# Substitutions in a nanobody directed at YfcL

Target, the YfcL protein from Alteromonadaceae (possibly a single domain of it): MTEQQFIAYIEEIEQHFHQTVAEGSEQELFVSSYLNGHFDLMVSRALNLGIYSTEALDKAVRESLQQAFDNKELEPDDQQQVIRLWQRLNP

Starting nanobody (VHH): EVQLVESGGGLVQPGGSLTLSCAASGFLFDFLLIAWYRQAPGKKRELVAYIVSVDTISYMKSVKGRFTISRDNAKNSVYLQMNSLRAEDTAVYYCAANHRRTSKLYWGQGTLVTVSS

Co-folded model of the target and the binder:
């Protein structure tokens, strides 16, 4: 896809993060902000490398999350909520 | 135990500036999100600005270009620089943060900002 199409895809996802910070419950905010950090890092790397692929981004985000989960940063139920949120944002 | 303490509120004229501070009792990098909210009398609390992770910053539309959120990890503090203040910016401003390892959201006590002629 084009750089412009990729950026538009990213901006729709960022809008969801913003809405959750503004209006979400404490648990929604925790899950969303956790994902947001991983997402933003992987987006920055993709843009720096010129990789405009939603499939490549999805893989990078999942790998970044899995590495954090392997370090026992989150309880299993919270891990599931983060993954389910990513699936909802990146169908 | 996490504690957040706001300071820097006060009375200022329209067009003036204030800097709010939020001091944390722990390391800032232990938090996923650090946000400023505000609540005017009789209104719902609203998001003003936030930092997520290290460098991702966002603002509500009405303050973009006038307010700047920043952090100083050495002082474990987050700042909200407020310029070109308007009467509608009058509110109690709250700092909030969530911890990397839990869903608990910690709140400061609030600091009052009054913008009046």
């Amino acid at each position: 896809m084009t750089e412009q199409q990729f950026i538009a895809y990213i901006e729709e996802i960022e809008q969801h993060f913003h809405q959750t910070v503004a209006e979400g419950s404490e648990q929604e905010l925790f899950v969303s902000s956790y994902l947001n950090g991983h997402f933003d890092l992987m987006v920055s790397r993709a843009l720096n490398l010129g990789i405009y692929s939603t499939e490549a981004l999805d893989k990078a985000v999942r790998e970044s999350l899995q590495q954090a989960f392997d370090n026992k940063e989150l309880e299993p139920d919270d891990q599931q909520q983060v993954i389910r949120l990513w699936q909802r944002l990146n169908p | 135990e996490v504690q957040l303490v706001e300071s820097g509120g006060g009375l200022v004229q329209p067009g003036g500036s204030l800097t709010l501070s939020c001091a944390a009792s722990g390391f800032l990098f232990d938090f996923l999100l650090i946000a400023w909210y505000r609540q005017a009398p009789g209104k719902k609390r609203e998001l003003v600005a936030y930092i997520v992770s290290v460098d991702t910053i966002s603002y509500m539309k009405s303050v973009k270009g006038r307010f700047t959120i920043s952090r100083d990890n050495a002082k474990n503090s987050v700042y909200l620089q407020m310029n070109s203040l308007r009467a509608e910016d009058t509110a109690v401003y709250y700092c909030a943060a969530n911890h990397r390892r839990t869903s608990k959201l910690y709140w400061g006590q609030g600091t009052l900002v009054t913008v009046s002629s």

The site is a helical surface of YfcL with a hydrophobic core formed by Val21, Leu29, Phe30 and Tyr34. The nanobody covers it with CDR1 and nearby side chains, including framework residues Tyr37 and Leu47. CDR2 extends to target His18, Asn36 and Asp40, and CDR3 to target Glu26, Gln27 and Ser33. Residues are numbered sequentially along each chain, without an antibody numbering scheme.

All structures and effects described here are computational predictions, and binding has not been measured. Each round makes one substitution in the reference, meaning the best nanobody so far, and compares the two.

## CDR2, CDR3 and the hydrophobic core

In round 1, Val52Tyr sharply decreases predicted affinity. Val52 in CDR2 rests against target Ser33 and Asn36, whereas the tyrosine variant cannot be placed reliably on the target. An aromatic ring is probably too large for a position so close to the helix, and the starting design remains the reference.

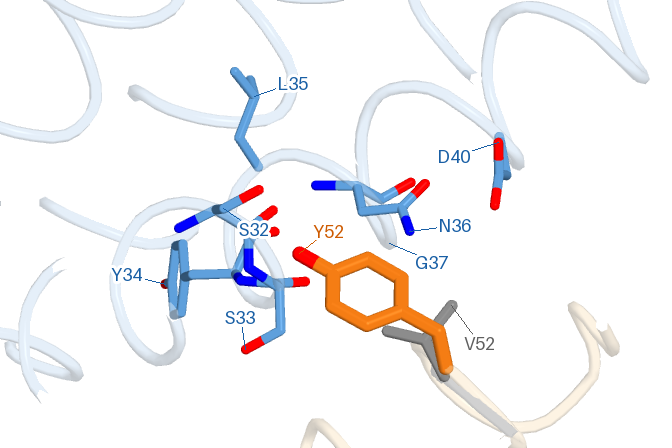
Val52Tyr overlaid on the earlier pose near target Ser33, Asn36 and Asp40, with the old side chain in gray, the new one in orange and target residues in blue. Dashes in these pictures mark polar contacts in a single prediction; the description keeps to bonds found in a majority of the models.

Ser103Lys, in round 2, comes out far ahead in the prediction and becomes the reference. Ser103 in CDR3 hydrogen-bonds to target Gln27 and lies against Gln27 and Phe30. Lysine gives up Gln27, keeps Phe30 and forms a salt bridge with target Asp78. Its shape plausibly explains the gain, since the long hydrocarbon stem can lie along an aromatic ring while the charged tip reaches a carboxylate too distant for serine.

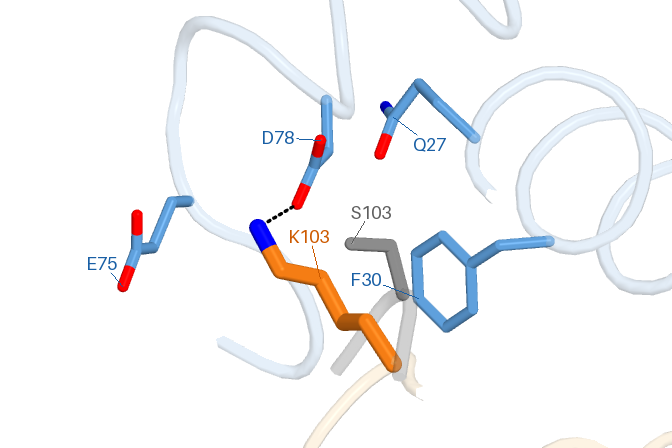
Ser103Lys with target Gln27, Phe30, Glu75 and Asp78.

Round 3 makes the neighboring substitution Lys104Phe, and predicted affinity decreases. Lys104 sits against target Glu26, which phenylalanine only grazes. A positive side chain likely suits this acidic spot better than a neutral ring does, so lysine stays.

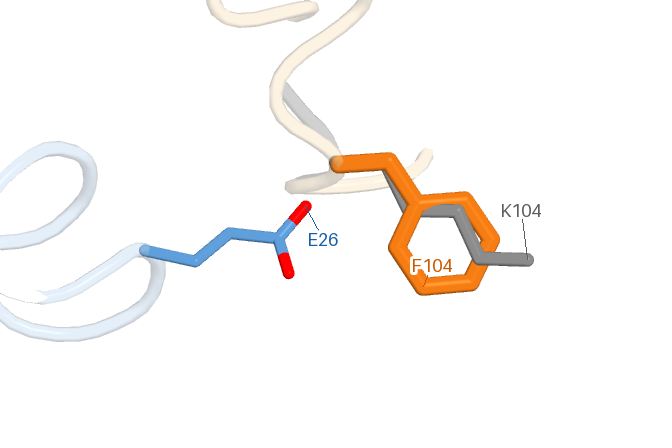
Lys104Phe with target Glu26.

With Leu33Asp in round 4, predicted affinity falls steeply. Leu33 in CDR1 makes a hydrophobic contact with target Val21, and the aspartate variant has no dependable binding geometry. Burying a carboxylate against valine would strip it of water without supplying a polar partner, which may account for the loss.

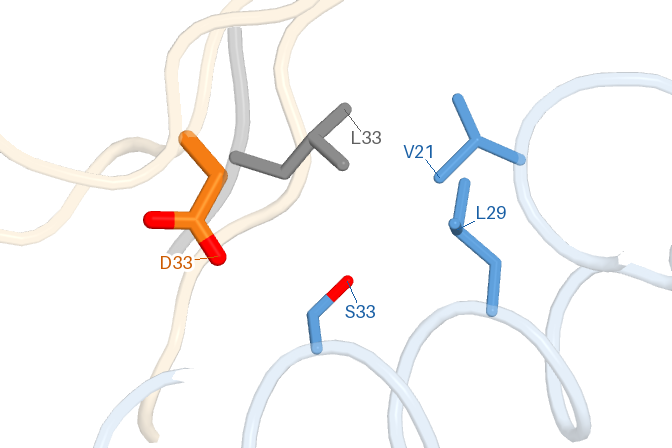
Leu33Asp overlaid on the earlier pose, with target Val21, Leu29 and Ser33.

Asn98Arg comes out behind in the prediction in round 5. In the current reference, Asn98 of CDR3 only brushes target Leu29, Phe30 and Ser33. Arginine hydrogen-bonds to target Gln27, leans on Phe30 and forms a salt bridge with Asp78, but the nanobody adopts a different pose. The new contacts may therefore come at the expense of a better overall arrangement.

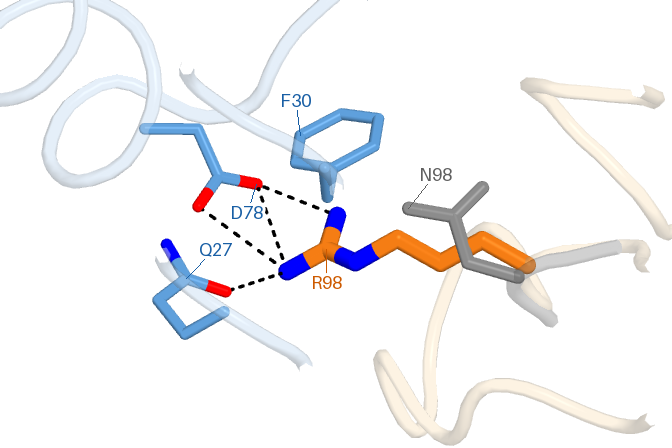
Asn98Arg with target Gln27, Phe30 and Asp78, the earlier binder overlaid on the new pose.

Round 6 tests Lys103Tyr, which causes a large decrease in predicted affinity. Lys103 engages target Phe30 and Asp78, while the tyrosine variant yields no trustworthy pose. Tyrosine could in principle meet the phenylalanine ring, but like serine it cannot form a salt bridge, suggesting that charge and reach both matter here.

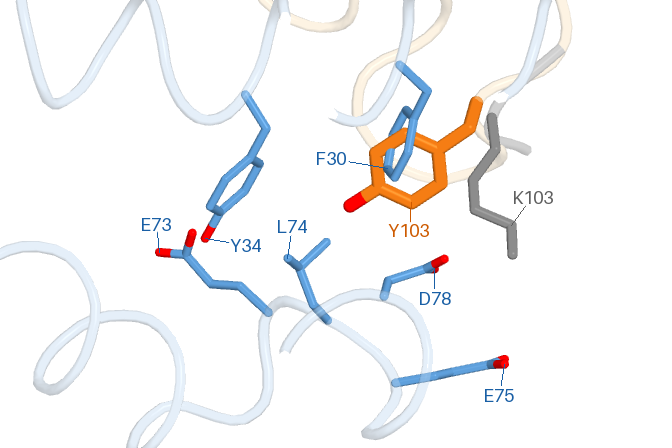
Lys103Tyr overlaid on the earlier pose, with target residues including Phe30, Tyr34 and Asp78.

In round 7, Tyr50Asp finishes far behind in the prediction. The ring of Tyr50 in CDR2 covers target His18 and Val21, and with aspartate the placement of the nanobody becomes uncertain. As at binder position 33, the likely problem is a short, charged side chain where the target presents nonpolar surface.

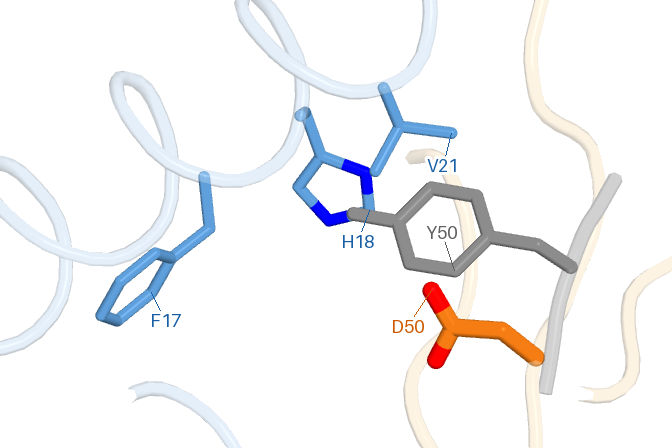
Tyr50Asp with target Phe17, His18 and Val21.

Predicted affinity also drops sharply with Asn98Asp in round 8. In place of asparagine's light contacts with target Leu29, Phe30 and Ser33, aspartate lies against Phe30 and hydrogen-bonds to its backbone. The two side chains are nearly the same size, so the added charge is the likely liability. Together with the arginine result, this suggests that a neutral amide fits better than a charge of either sign.

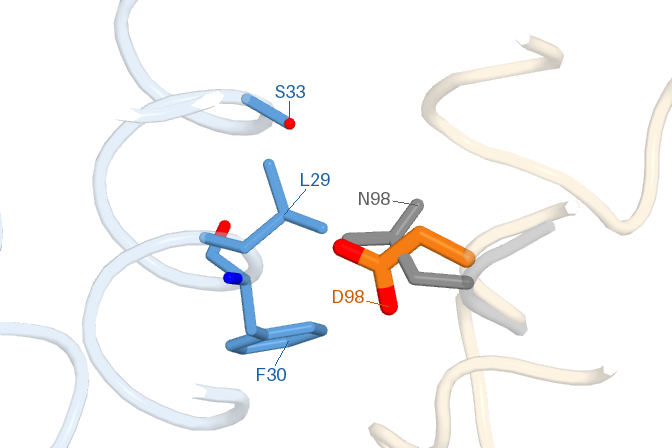
Asn98Asp with target Leu29, Phe30 and Ser33.

Lys104Asp decreases predicted affinity in round 9. Where lysine rests on target Glu26, aspartate brings two negative charges close together. Binder Lys103 gains a hydrogen bond to target Gln27, but this apparently does not offset the repulsion. The reference still carries Ser103Lys alone.

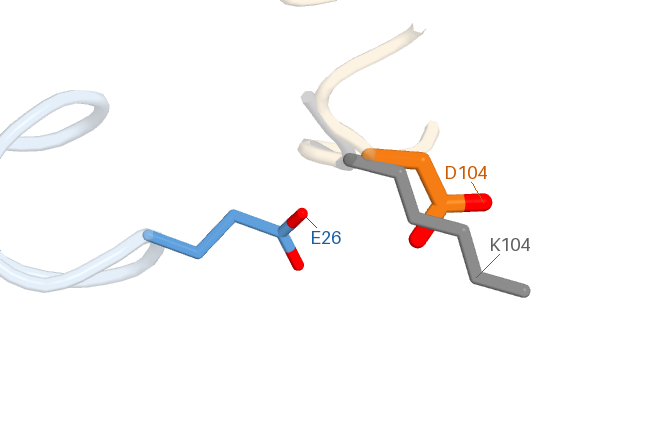
Lys104Asp with target Glu26.

## The CDR2 and CDR3 flanks

Round 10 introduces Ile57Leu, and predicted affinity increases. Neither side chain at this CDR2 position holds a persistent contact with the target, so the contacts do not explain the gain, although an effect on loop conformation is possible. The reference now carries Ile57Leu and Ser103Lys.

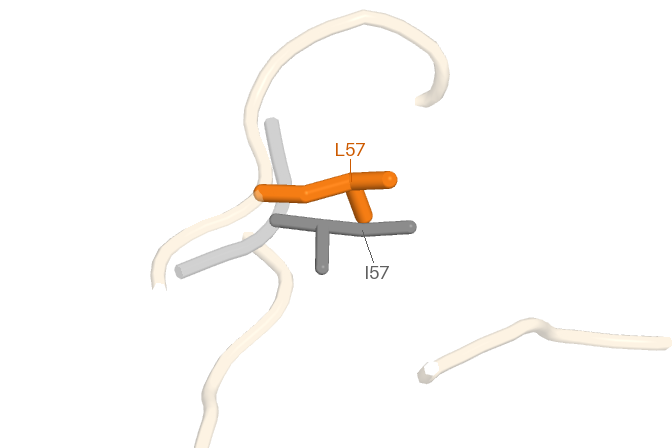
Ile57Leu, with no target residue near enough to be drawn.

Asp55Leu, in round 11, leaves predicted affinity essentially unchanged. Asp55 in CDR2 has no lasting target partner, and leucine only just reaches target Leu41. Elsewhere, binder Lys104 loses its contact with target Glu26. Tolerance of such different side chains suggests a peripheral position, and the substitution is not carried forward.

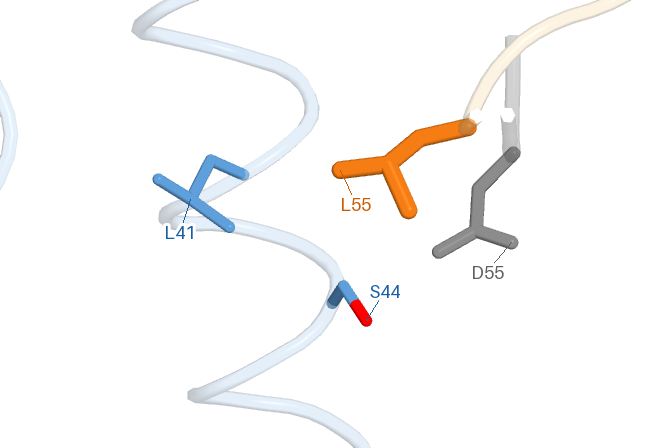
Asp55Leu with target Leu41 and Ser44.

In round 12, Lys104Arg comes out about level in the prediction, and lysine is retained. Arginine makes only a glancing contact with target Glu26, where lysine lies more closely. Phenylalanine loosens the same contact and falls behind, as does the negatively charged aspartate, so positive charge appears to count for more here than close packing.

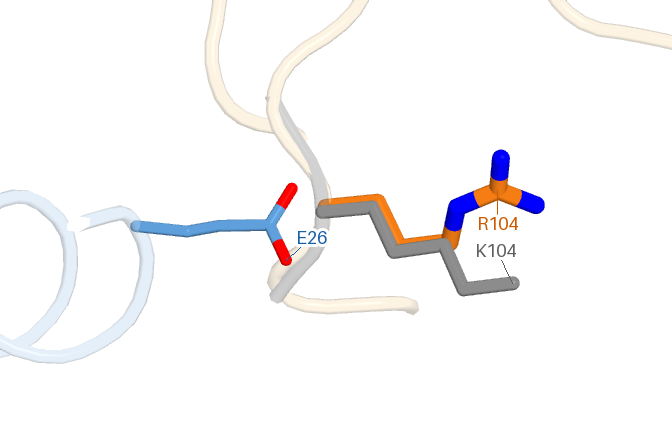
Lys104Arg with target Glu26.

A large decrease in predicted affinity follows Leu105Phe in round 13. Both residues at this CDR3 position lie against target Glu26 and Leu29 and hydrogen-bond to Glu26 through their own backbone. However, binder Asn98 loses the hydrogen bond to target Ser33 that it makes in the current reference. The larger ring may displace the loop enough to disturb a nearby interaction while preserving its own.

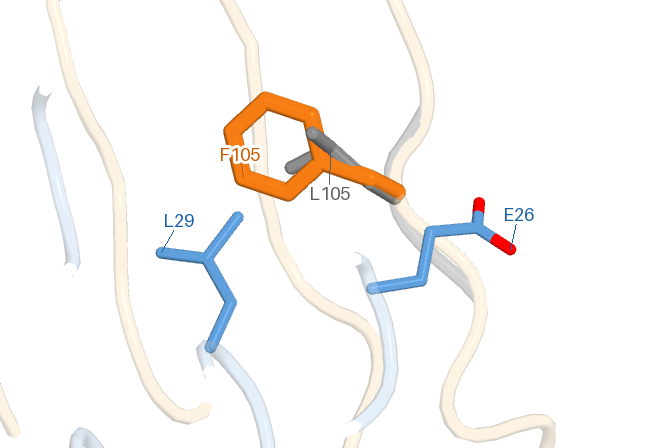
Leu105Phe with target Glu26 and Leu29.

Round 14 tests Thr56Ser, and predicted affinity holds steady. Serine reproduces both the hydrogen bond and the close contact that this CDR2 threonine makes with target Asp40. The shared hydroxyl seems to be the useful feature, with little contribution from the methyl group. The reference keeps threonine.

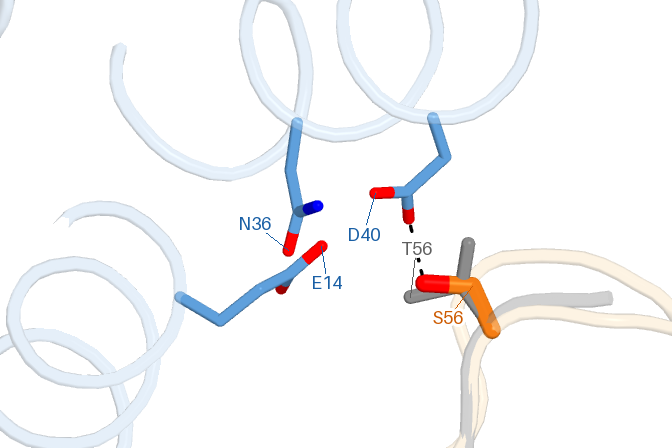
Thr56Ser with target Glu14, Asn36 and Asp40.

## Along the target helix from Glu26 to Leu41

Leu32Phe falls far behind in the prediction in round 15. Leu32 in CDR1 fits against target Phe30, Ser33 and Tyr34, and phenylalanine lets go of Phe30. Binder Leu33 and Val52 gain contacts with target Leu29 and Ser33, respectively, but binder Asn98 loses its hydrogen bond to target Ser33 and binder Lys104 parts from target Glu26. This pattern suggests that the bulkier ring shifts how the nanobody sits on the helix.

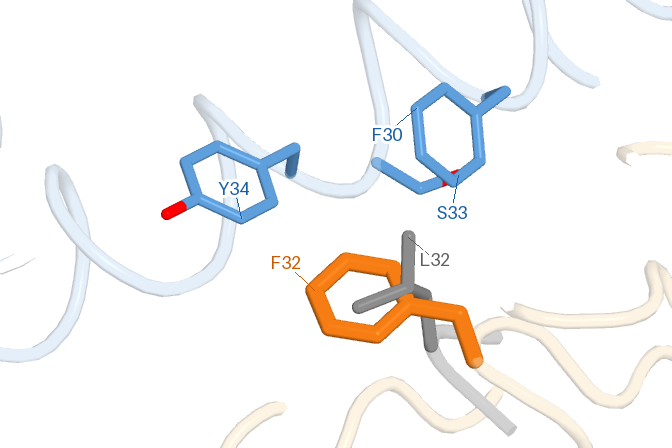
Leu32Phe with target Phe30, Ser33 and Tyr34.

In round 16, His99Met greatly decreases predicted affinity. His99 in CDR3 only skims target Phe30, and methionine makes no consistent target contact. Binder Arg100 gains a salt bridge with target Glu73, while the hydrogen bond from binder Asn98 to target Ser33 is again lost. The histidine's direct contact seems too light to explain so large an effect, and it may instead help shape the loop.

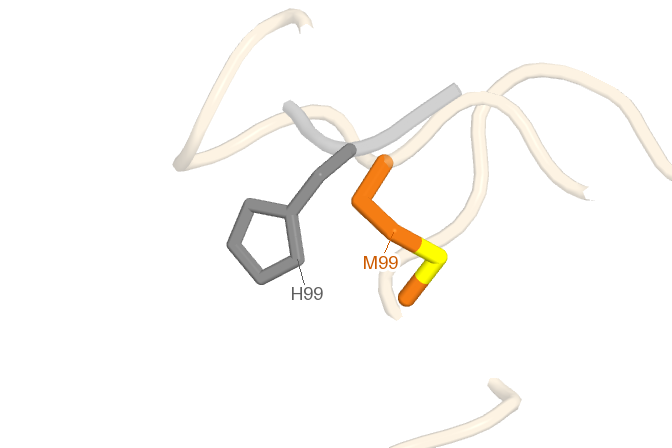
His99Met, with no target residue close enough to be shown.

Val52Thr comes out ahead in the prediction in round 17 and joins the reference. Valine rests on target Asn36, whereas threonine lightly touches Asn36 and Asp40. Binder Val54 gains a contact with target Leu41, and binder Lys104 loses its contact with target Glu26. Unlike tyrosine, threonine preserves valine's compact, branched shape, and its hydroxyl may better suit these polar neighbors. The gain could also arise indirectly through Val54.

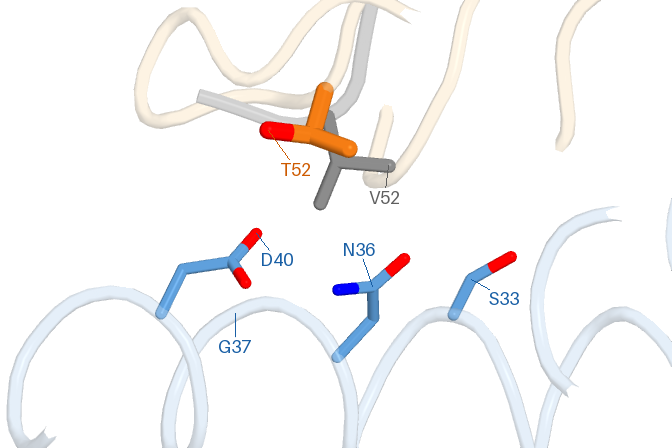
Val52Thr with target Ser33, Asn36, Gly37 and Asp40.

With Leu105Ser in round 18, predicted affinity decreases sharply, and the reference stands. Leu105 lies against target Glu26 and Leu29 and makes a backbone hydrogen bond to Glu26, but the serine variant has no reliable pose. Serine probably offers too little nonpolar surface and phenylalanine too much bulk, leaving leucine as the closest fit of the three.

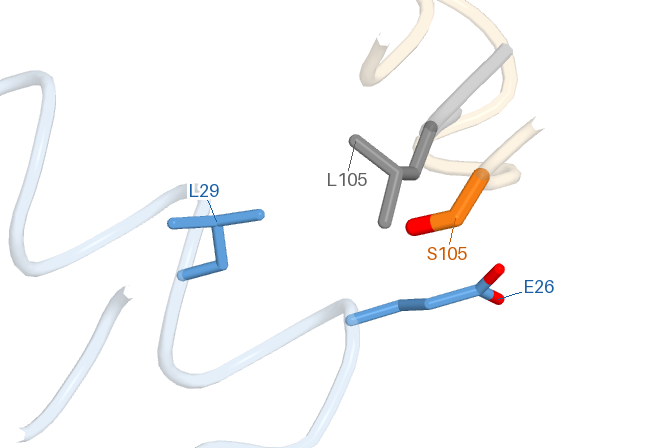
Leu105Ser with target Glu26 and Leu29.

## The interface as a whole

The best design in the series carries Val52Thr, Ile57Leu and Ser103Lys. It comes out far ahead of the starting nanobody in the prediction, and its interface is modelled with confidence.

Its sequence: EVQLVESGGGLVQPGGSLTLSCAASGFLFDFLLIAWYRQAPGKKRELVAYITSVDTLSYMKSVKGRFTISRDNAKNSVYLQMNSLRAEDTAVYYCAANHRRTKKLYWGQGTLVTVSS

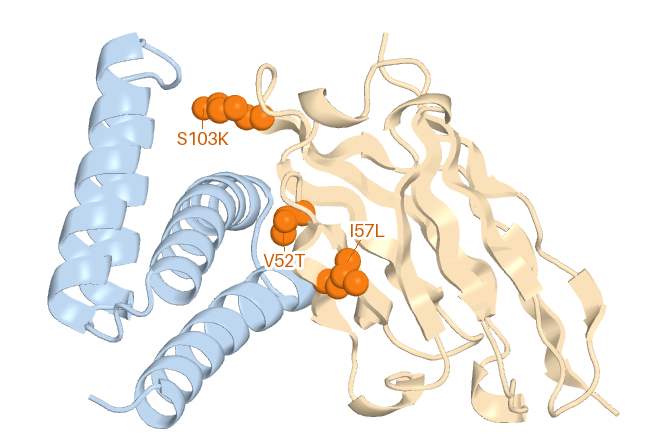
The whole final complex, with the target in pale blue, the binder in pale orange and the side chains that differ from the start as orange spheres.

At the core, the predictions favor closely fitted, largely nonpolar side chains: binder Leu32 on target Phe30 and Tyr34, binder Leu33 and Tyr50 around target Val21, and binder Leu105 on target Leu29. Binder Tyr37, Leu47 and Ser58 also engage the target between His18 and Ala22, although no round tests them.

Around this core, they favor lysine at binder position 103 to span target Phe30 and Asp78, a positive charge at 104 near target Glu26, and a neutral asparagine at 98 facing target Ser33. In CDR2, they favor a compact threonine at 52 and a hydroxyl at 56 for target Asp40. Binder Leu57 and His99 are preferred despite little or no direct contact.

The changes to avoid, according to the predictions, are aromatic rings at binder positions 32, 52 and 103 to 105, aspartate at 33, 50, 98 or 104, arginine at 98, methionine at 99 and a small polar residue at 105.